Engineer: An arginine stands among the leucines on one helical face of our target, the flagellar biosynthesis protein FliT from an unclassified Erwinia. The binder is a nanobody, and numbering runs sequentially along each chain.

The target sequence is MKLAPSLQQNYQHLLQLSQTMLRLANQGDWDTLVTEEAEYAATVKRIEAVTVVTPLTPVALQQLRPLLRHLLDNEIEIRRLVKRRQDELGQLMNNNTQQKNVLKAYGNMAGNVLMHPTASR

The starting nanobody is QVQLQESGGGLVQAGGSLRLSCAASGNILPSDITGWYRQAPGKERELVAGIGRFAIKVYADSVKGRFTISRDNAKNTVYLQMNSLKPEDTAVYYCAVWDLFIDPGDIEYAYWGQGTQVTVSS

Modelled complex:
Amino acid sequence: MKLAPSLQQNYQHLLQLSQTMLRLANQGDWDTLVTEEAEYAATVKRIEAVTVVTPLTPVALQQLRPLLRHLLDNEIEIRRLVKRRQDELGQLMNNNTQQKNVLKAYGNMAGNVLMHPTASR
Amino acid sequence: QVQLQESGGGLVQAGGSLRLSCAASGNILPSDITGWYRQAPGKERELVAGIGRFAIKVYADSVKGRFTISRDNAKNTVYLQMNSLKPEDTAVYYCAVWDLFIDPGDIEYAYWGQGTQVTVSS
């Protein structure tokens, strides 16, 4: 049983977003990364909504595995880059209270991208 | 190691509902799916439903539209809401954790709960 076209389109969009986010993290374009992460999260919610109408079957999941492997690899690397940035900002913030609000913003972004718990919600 | 604790099984009339719970702890990986298998007498253990990262929810054809899997991340607990139950749903239901990239039929590589009996009377 093949993957439904609407699910395929949404998963492909999710992959495209993760690739863009990885590129932005490598370039240090953190402001644009935050914007793309919001669309990534919205795409996850759209996939959830589609699966209410057209549930994902085991066969369709098998077809998605190469795409899902790529998503996992991208998330691992994005998390590493964001964590490195957080650590850099944390060192700077030890001596400057005003910069602590910046660190909190980056911490929230990392939580949205990397600490998305199981995607079930 | 992964530890799974199940609850919620029992006896119910056809058309009724049950909610199974599975509390998971230990080294759960981002590639892991958590979910449910079932085994009726004389049959092989079969996938019922699974939930994972990237909005993954998967259901066997026999339960689509009747069963709903969900997760409470704060409690590390996965739920299976079973509605419109039929006598053919009678089985031991096992919570399981398995790798997304391993065939769900290759049950040797999964972590398993103790199982909970669900019996649907006609």

Analyst: That is the target's Arg65, which hydrogen-bonds to the backbone of the nanobody's CDR3. Nearby, CDR2 lies against target leucines and the loop around Pro55. Every structure and outcome here is computed rather than measured, with binding judged from predicted interfaces.

Engineer: With the starting design as the baseline, what about methionine in place of Ile56 and tryptophan in place of Val58, both in CDR2?

Analyst: The pair is predicted to destabilize the complex severely. In the baseline, Ile56 rests against the target's Leu61 and Leu68, and Val58 against its Thr57 and Pro58. The variant has no reliable placement, perhaps because the longer or bulkier side chains crowd these surfaces.

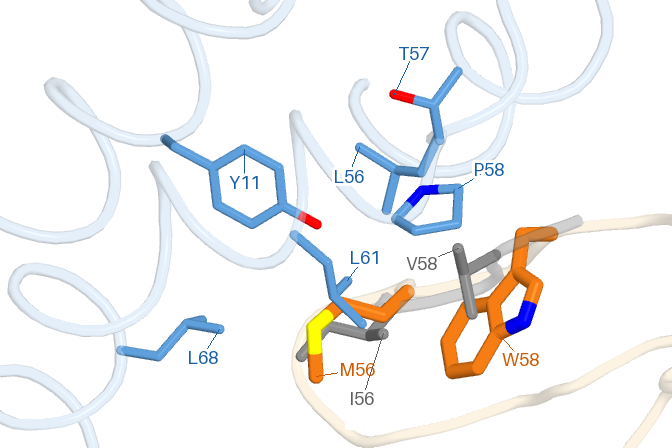
Methionine at 56 and tryptophan at 58 near the target's Pro58, Leu61 and Leu68, with old side chains gray, new ones orange and target residues blue. These views use one predicted model apiece and draw its polar contacts as dashes; the discussion ignores those that don't recur across predictions.

Engineer: And serine in place of Phe54 in CDR2, with tyrosine in place of Phe101 in CDR3?

Analyst: A large destabilization is predicted. Phe54 lies against the target's Leu68, Leu71, Leu72 and Glu75, and Phe101 against its Arg65, Leu68, Arg69 and Leu72. Serine removes a ring and tyrosine adds a hydroxyl beside leucines, either of which could explain the uncertain docking.

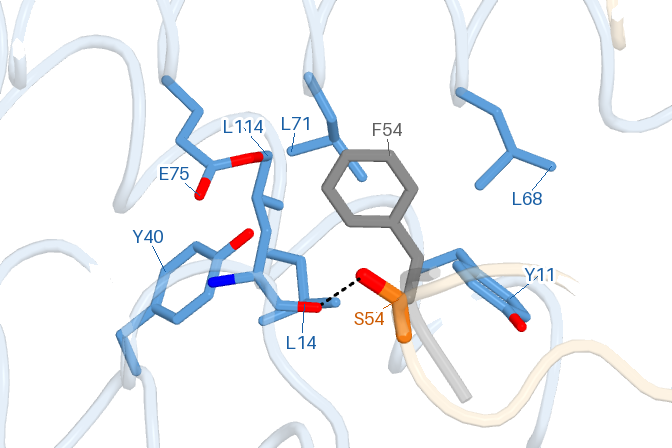
Serine at 54 near the target's Tyr11, Leu68 and Leu71.

Engineer: What about methionine in place of Ser31 in CDR1, and phenylalanine in place of Ile56?

Analyst: These are predicted to destabilize the complex greatly. Ser31 only grazes the target's Leu72, while Ile56 sits directly on Leu61 and Leu68. A rigid ring may fit poorly there, though the variant's pose is too uncertain to show it.

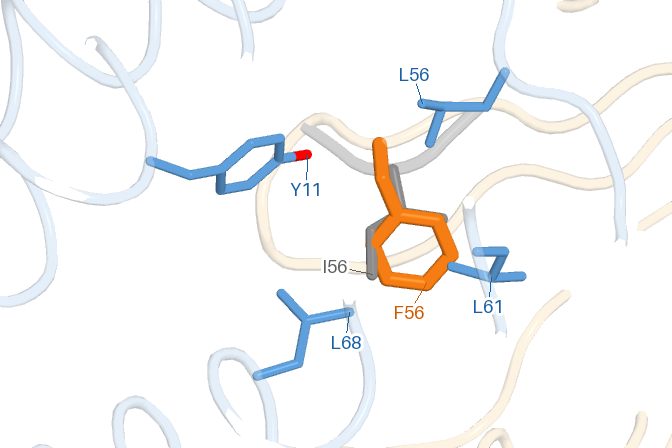
Phenylalanine at 56 beside the target's Leu61 and Leu68.

Engineer: Suppose CDR2 has leucine in place of Phe54 and glycine in place of Ala55.

Analyst: The predicted complex is far less stable, with no dependable pose. Leucine offers the target's leucines less surface than the ring does, and glycine deletes the methyl group that meets its Ile47 and Glu48. Either loss could matter.

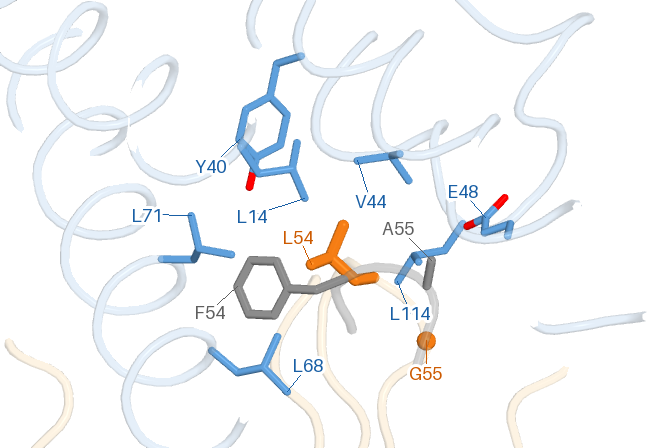
Leucine at 54 and glycine at 55 near the target's Glu48, Leu68 and Leu71.

Engineer: How about proline in place of Ile56 and glycine in place of Tyr59, also in CDR2?

Analyst: This variant is predicted to destabilize the complex sharply. The pose moves, and the proline meets the target's Ile47 and Glu48 instead of Leu61 and Leu68. Glycine keeps the backbone hydrogen bond to the target's Leu56 but loses tyrosine's contact with Pro55. New contacts from the binder's Arg53 and Lys57 apparently cannot compensate.

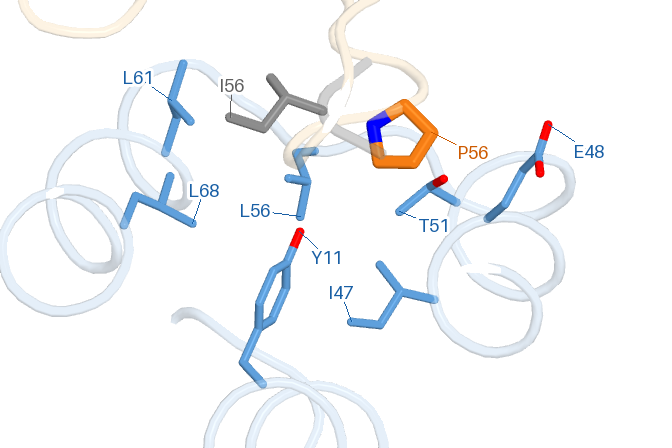
Proline at 56 with the target's Ile47, Glu48, Leu61 and Leu68.

Engineer: What if leucine in place of Phe54 comes with glutamate in place of Asp103 in CDR3?

Analyst: Predicted stability falls a long way. Leucine only skims the target residues around it, including Leu68 and Leu71, and loses the backbone hydrogen bond Phe54 makes to Tyr11. The nanobody shifts, losing the contacts from its Ile56 to Leu61 and Val58 to Pro58. Glutamate, like aspartate, just brushes the target's Arg65, so the missing ring is the likelier cause.

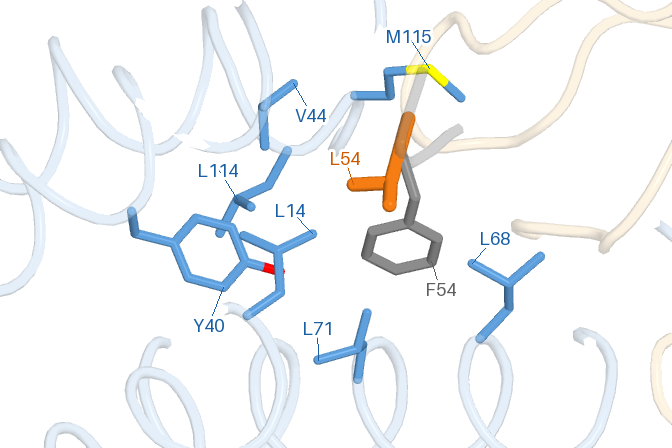
Leucine at 54 among the target's Leu14, Tyr40, Val44, Leu68 and Leu71.

Engineer: And arginine in place of Ile51 with aspartate in place of Gly52, in CDR2?

Analyst: They are predicted to destabilize the complex heavily. Neither original residue consistently touches the target, so contacts don't explain the loss of a clear pose. The charged side chains might disturb the loop's shape.

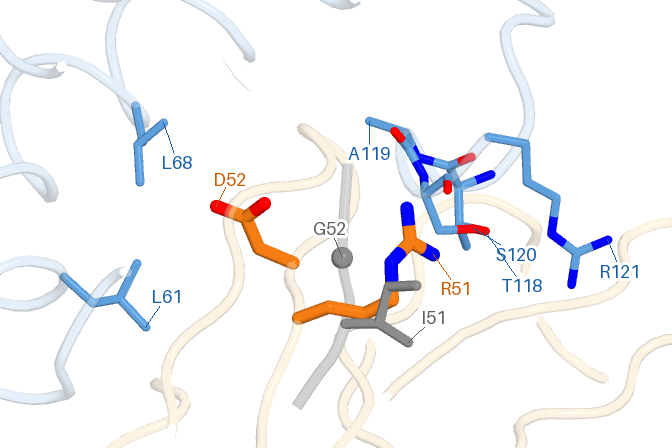
Arginine at 51 and aspartate at 52, overlaid on the earlier pose, with the target's Leu61, Leu68 and Arg121.

Engineer: What about tyrosine in place of Gly52 and aspartate in place of Leu100 in CDR3?

Analyst: The prediction is a major destabilization, without a credible docking. Leu100 covers the target's Leu61 and Leu68, and its backbone hydrogen-bonds to Arg65. Aspartate would put a charge on that oily surface, while tyrosine may need room that glycine doesn't.

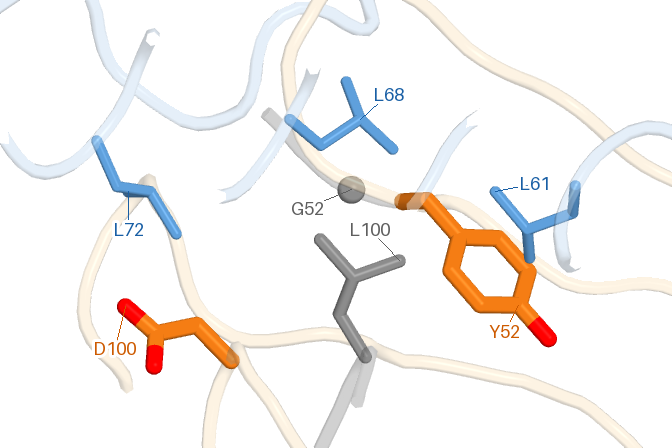
Tyrosine at 52 and aspartate at 100, overlaid on the earlier pose, with the target's Leu61, Leu68 and Leu72.

Engineer: Take glycine in place of Arg53 in CDR2, and arginine in place of Ile102 in CDR3.

Analyst: Together they are predicted to destabilize the complex substantially. Arg53, though close to the target's like-charged Arg79, forms a salt bridge with Glu75 and a hydrogen bond to the Leu114 backbone. Glycine can supply neither. Ile102 bonds through its backbone to the target's Arg65, which might repel an incoming arginine. No firm pose emerges.

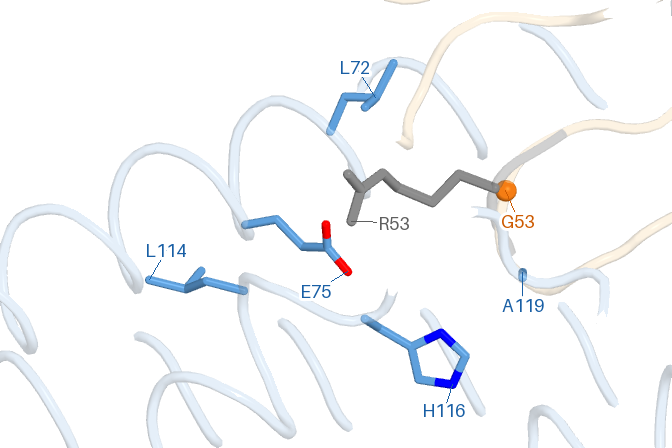
Glycine at 53, overlaid on the earlier pose, near the target's Glu75 and Leu114.

Engineer: How does valine fare in place of both Ile56 and Ile102?

Analyst: Predicted stability is essentially unchanged, and the baseline stays. Val56 still reaches the target's Leu61 and Leu68, and Val102 keeps the backbone bond to Arg65. Valine retains isoleucine's branching with one carbon fewer, which seems enough at both positions.

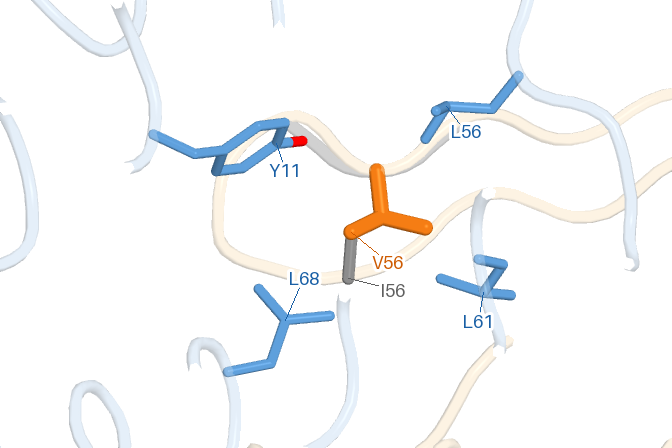
Valine at 56 beside the target's Leu61 and Leu68.

Engineer: And valine in place of Ala55, with glutamine in place of Leu100?

Analyst: This combination is predicted to destabilize the complex considerably, leaving its geometry unresolved. Valine may be too large where alanine meets the target's Ile47 and Glu48, and glutamine brings a polar amide to its Leu61 and Leu68.

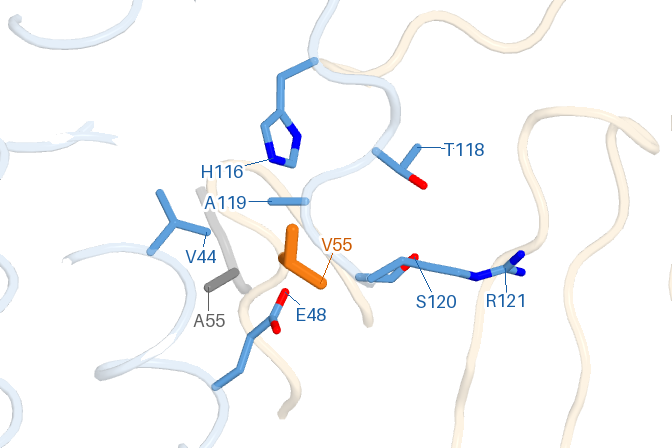
Valine at 55, overlaid on the earlier pose, near the target's Val44 and Glu48.

Engineer: What about glutamate in place of Tyr59, and arginine in place of Pro104 in CDR3?

Analyst: The pair is predicted to stabilize the complex, and becomes the baseline. Glu59 preserves tyrosine's contact with the target's Pro55 and its backbone bond to Leu56. Pro104 grazes Arg65, whereas Arg104 has no lasting target contact. Elsewhere, the binder's Ala55 gains a backbone bond to Thr51 and its Lys57 settles against Thr51 and Val52, while its Val58 leaves Thr57. Better seating of CDR2 may be the reason, but neither substitution can be credited alone.

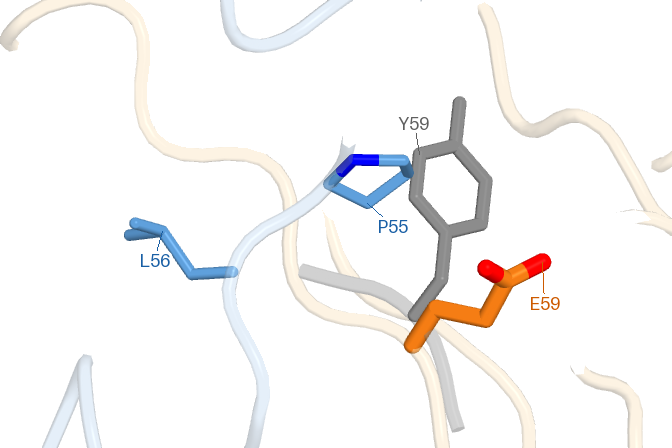
Glutamate at 59 beside the target's Pro55 and Leu56.

Engineer: From there, what about valine in place of both Leu100 and Arg104?

Analyst: A clear stabilization is predicted, so this is the new baseline, with Glu59 retained. Val100 keeps the target's Leu61 and the backbone bond to Arg65, although both it and the binder's Phe54 lose Leu68. Val104 now rests on the target's Pro58, and that added nonpolar contact plausibly helps.

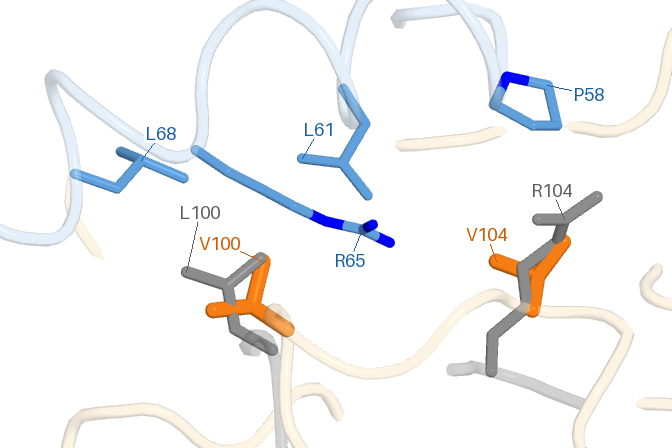
Valines at 100 and 104 with the target's Pro58, Leu61, Arg65 and Leu68.

Engineer: And serine in place of Val58, with valine in place of Phe101?

Analyst: They are predicted to destabilize the complex drastically, with no trustworthy pose. In this baseline Val58 covers the target's Pro58 and Leu61, a poor setting for a small polar residue. Valine at 101 probably cannot span Arg65 to Leu72 on the target as the ring does.

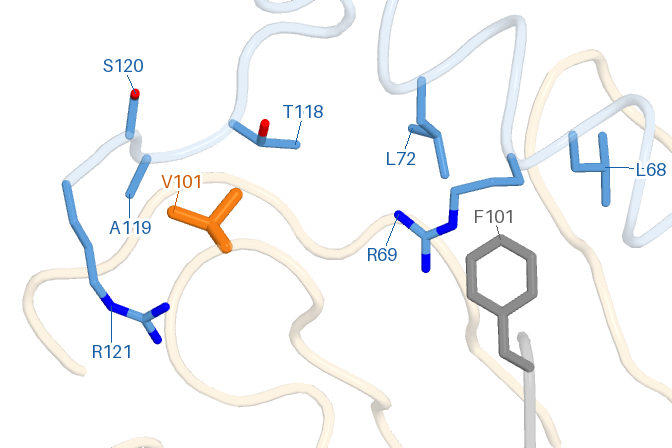
Valine at 101, overlaid on the earlier pose, near the target's Leu68, Arg69 and Leu72.

Engineer: What about glutamine in place of Pro30 in CDR1, and valine in place of Phe54?

Analyst: The modelled complex is much less stable, and its arrangement is unclear. Pro30 makes only glancing contact with the target's Leu72, but Phe54 now nestles against Leu14, Leu71 and Leu72. Valine would likely underfill that space, though losing proline could also loosen CDR1.

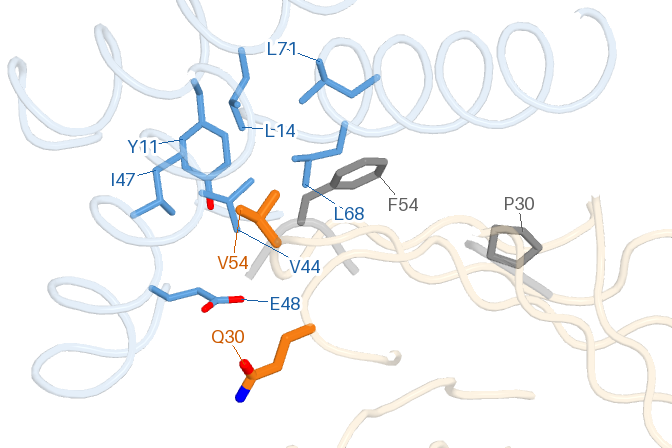
Valine at 54 and glutamine at 30, with the target's Tyr11, Leu14 and Leu71.

Engineer: Consider serine in place of both Gly26 in CDR1 and Arg53.

Analyst: A steep loss of stability is predicted, with no settled docking. Gly26 makes no persistent target contact. Serine at 53 lacks the charge and reach that link arginine to the target's Glu75 and Leu114, making it the stronger suspect.

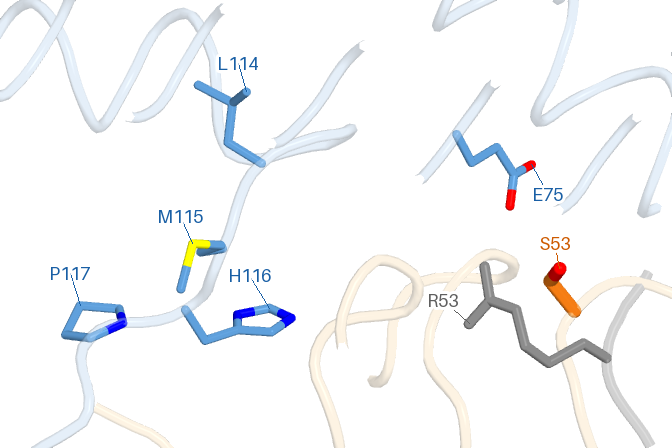
Serine at 53 near the target's Glu75 and Leu114.

Engineer: How about tryptophan in place of Ser31 and threonine in place of Val58?

Analyst: These are predicted to destabilize the complex markedly. Tryptophan, like serine, hardly reaches the target's Leu72. Threonine keeps Leu61 and hydrogen-bonds to the target's Leu56 backbone, but gives up Pro58. The binder's Ile56 gains contact with Leu56 while its Phe54 loses Leu14. The lost nonpolar contacts may outweigh the gains, though they hardly explain so large a drop.

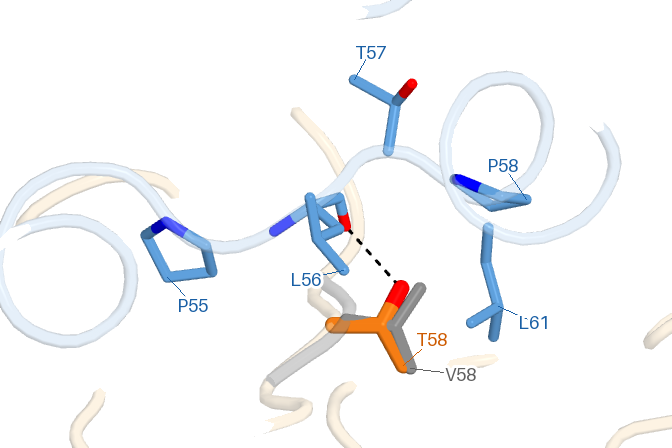
Threonine at 58 with the target's Leu56, Pro58 and Leu61.

Engineer: And arginine in place of Glu59, with threonine in place of Asp103?

Analyst: The variant is predicted to destabilize the complex strongly. Arg59 keeps the contacts with the target's Pro55 and Leu56. But Asp103 forms a salt bridge with Arg65 in this baseline, and threonine loses it. The pose shifts, the binder's Ile102 loses its bond to Arg65, and its Val104 leaves Pro58. That suggests the aspartate helps hold CDR3 down.

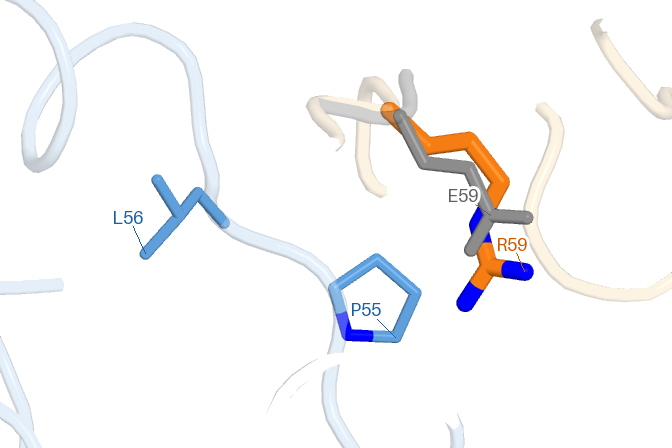
Arginine at 59 beside the target's Pro55 and Leu56.

Engineer: Which design comes out best overall?

Analyst: The one with glutamate in place of Tyr59, valine in place of Leu100 and valine in place of Pro104. It is predicted to form a far more stable complex than the starting design, with a confidently modelled interface.

Its sequence is QVQLQESGGGLVQAGGSLRLSCAASGNILPSDITGWYRQAPGKERELVAGIGRFAIKVEADSVKGRFTISRDNAKNTVYLQMNSLKPEDTAVYYCAVWDVFIDVGDIEYAYWGQGTQVTVSS

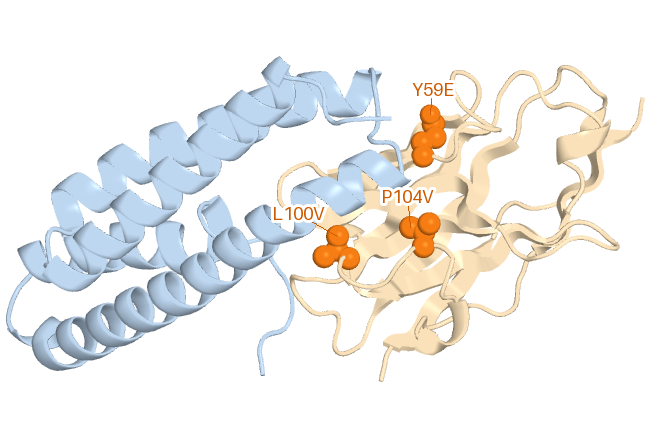
The whole final complex, with the target pale blue, the nanobody pale orange and side chains that differ from the start as orange spheres.

Engineer: So what does this target want from a binder?

Analyst: Substitutions come in pairs here, so single-position preferences are inferences. The predictions favor phenylalanines at binder positions 54 and 101 against the target's leucine-rich face, alanine at 55, and compact, branched nonpolar residues at 56, 58, 100 and 104 over its Pro58, Leu61 and Leu68.

Around that core, they favor Arg53 paired with the target's Glu75, and Asp103 paired with its Arg65, which also bonds to the binder's backbone at 100 and 102. Binder positions 57 and 59 hold the target's Leu56 through backbone bonds, with glutamate at 59 in the best design.

They disfavor smaller side chains replacing either phenylalanine, polar residues at 58 or 100, added bulk at 52, 55, 56 or 58, and the loss of either salt bridge.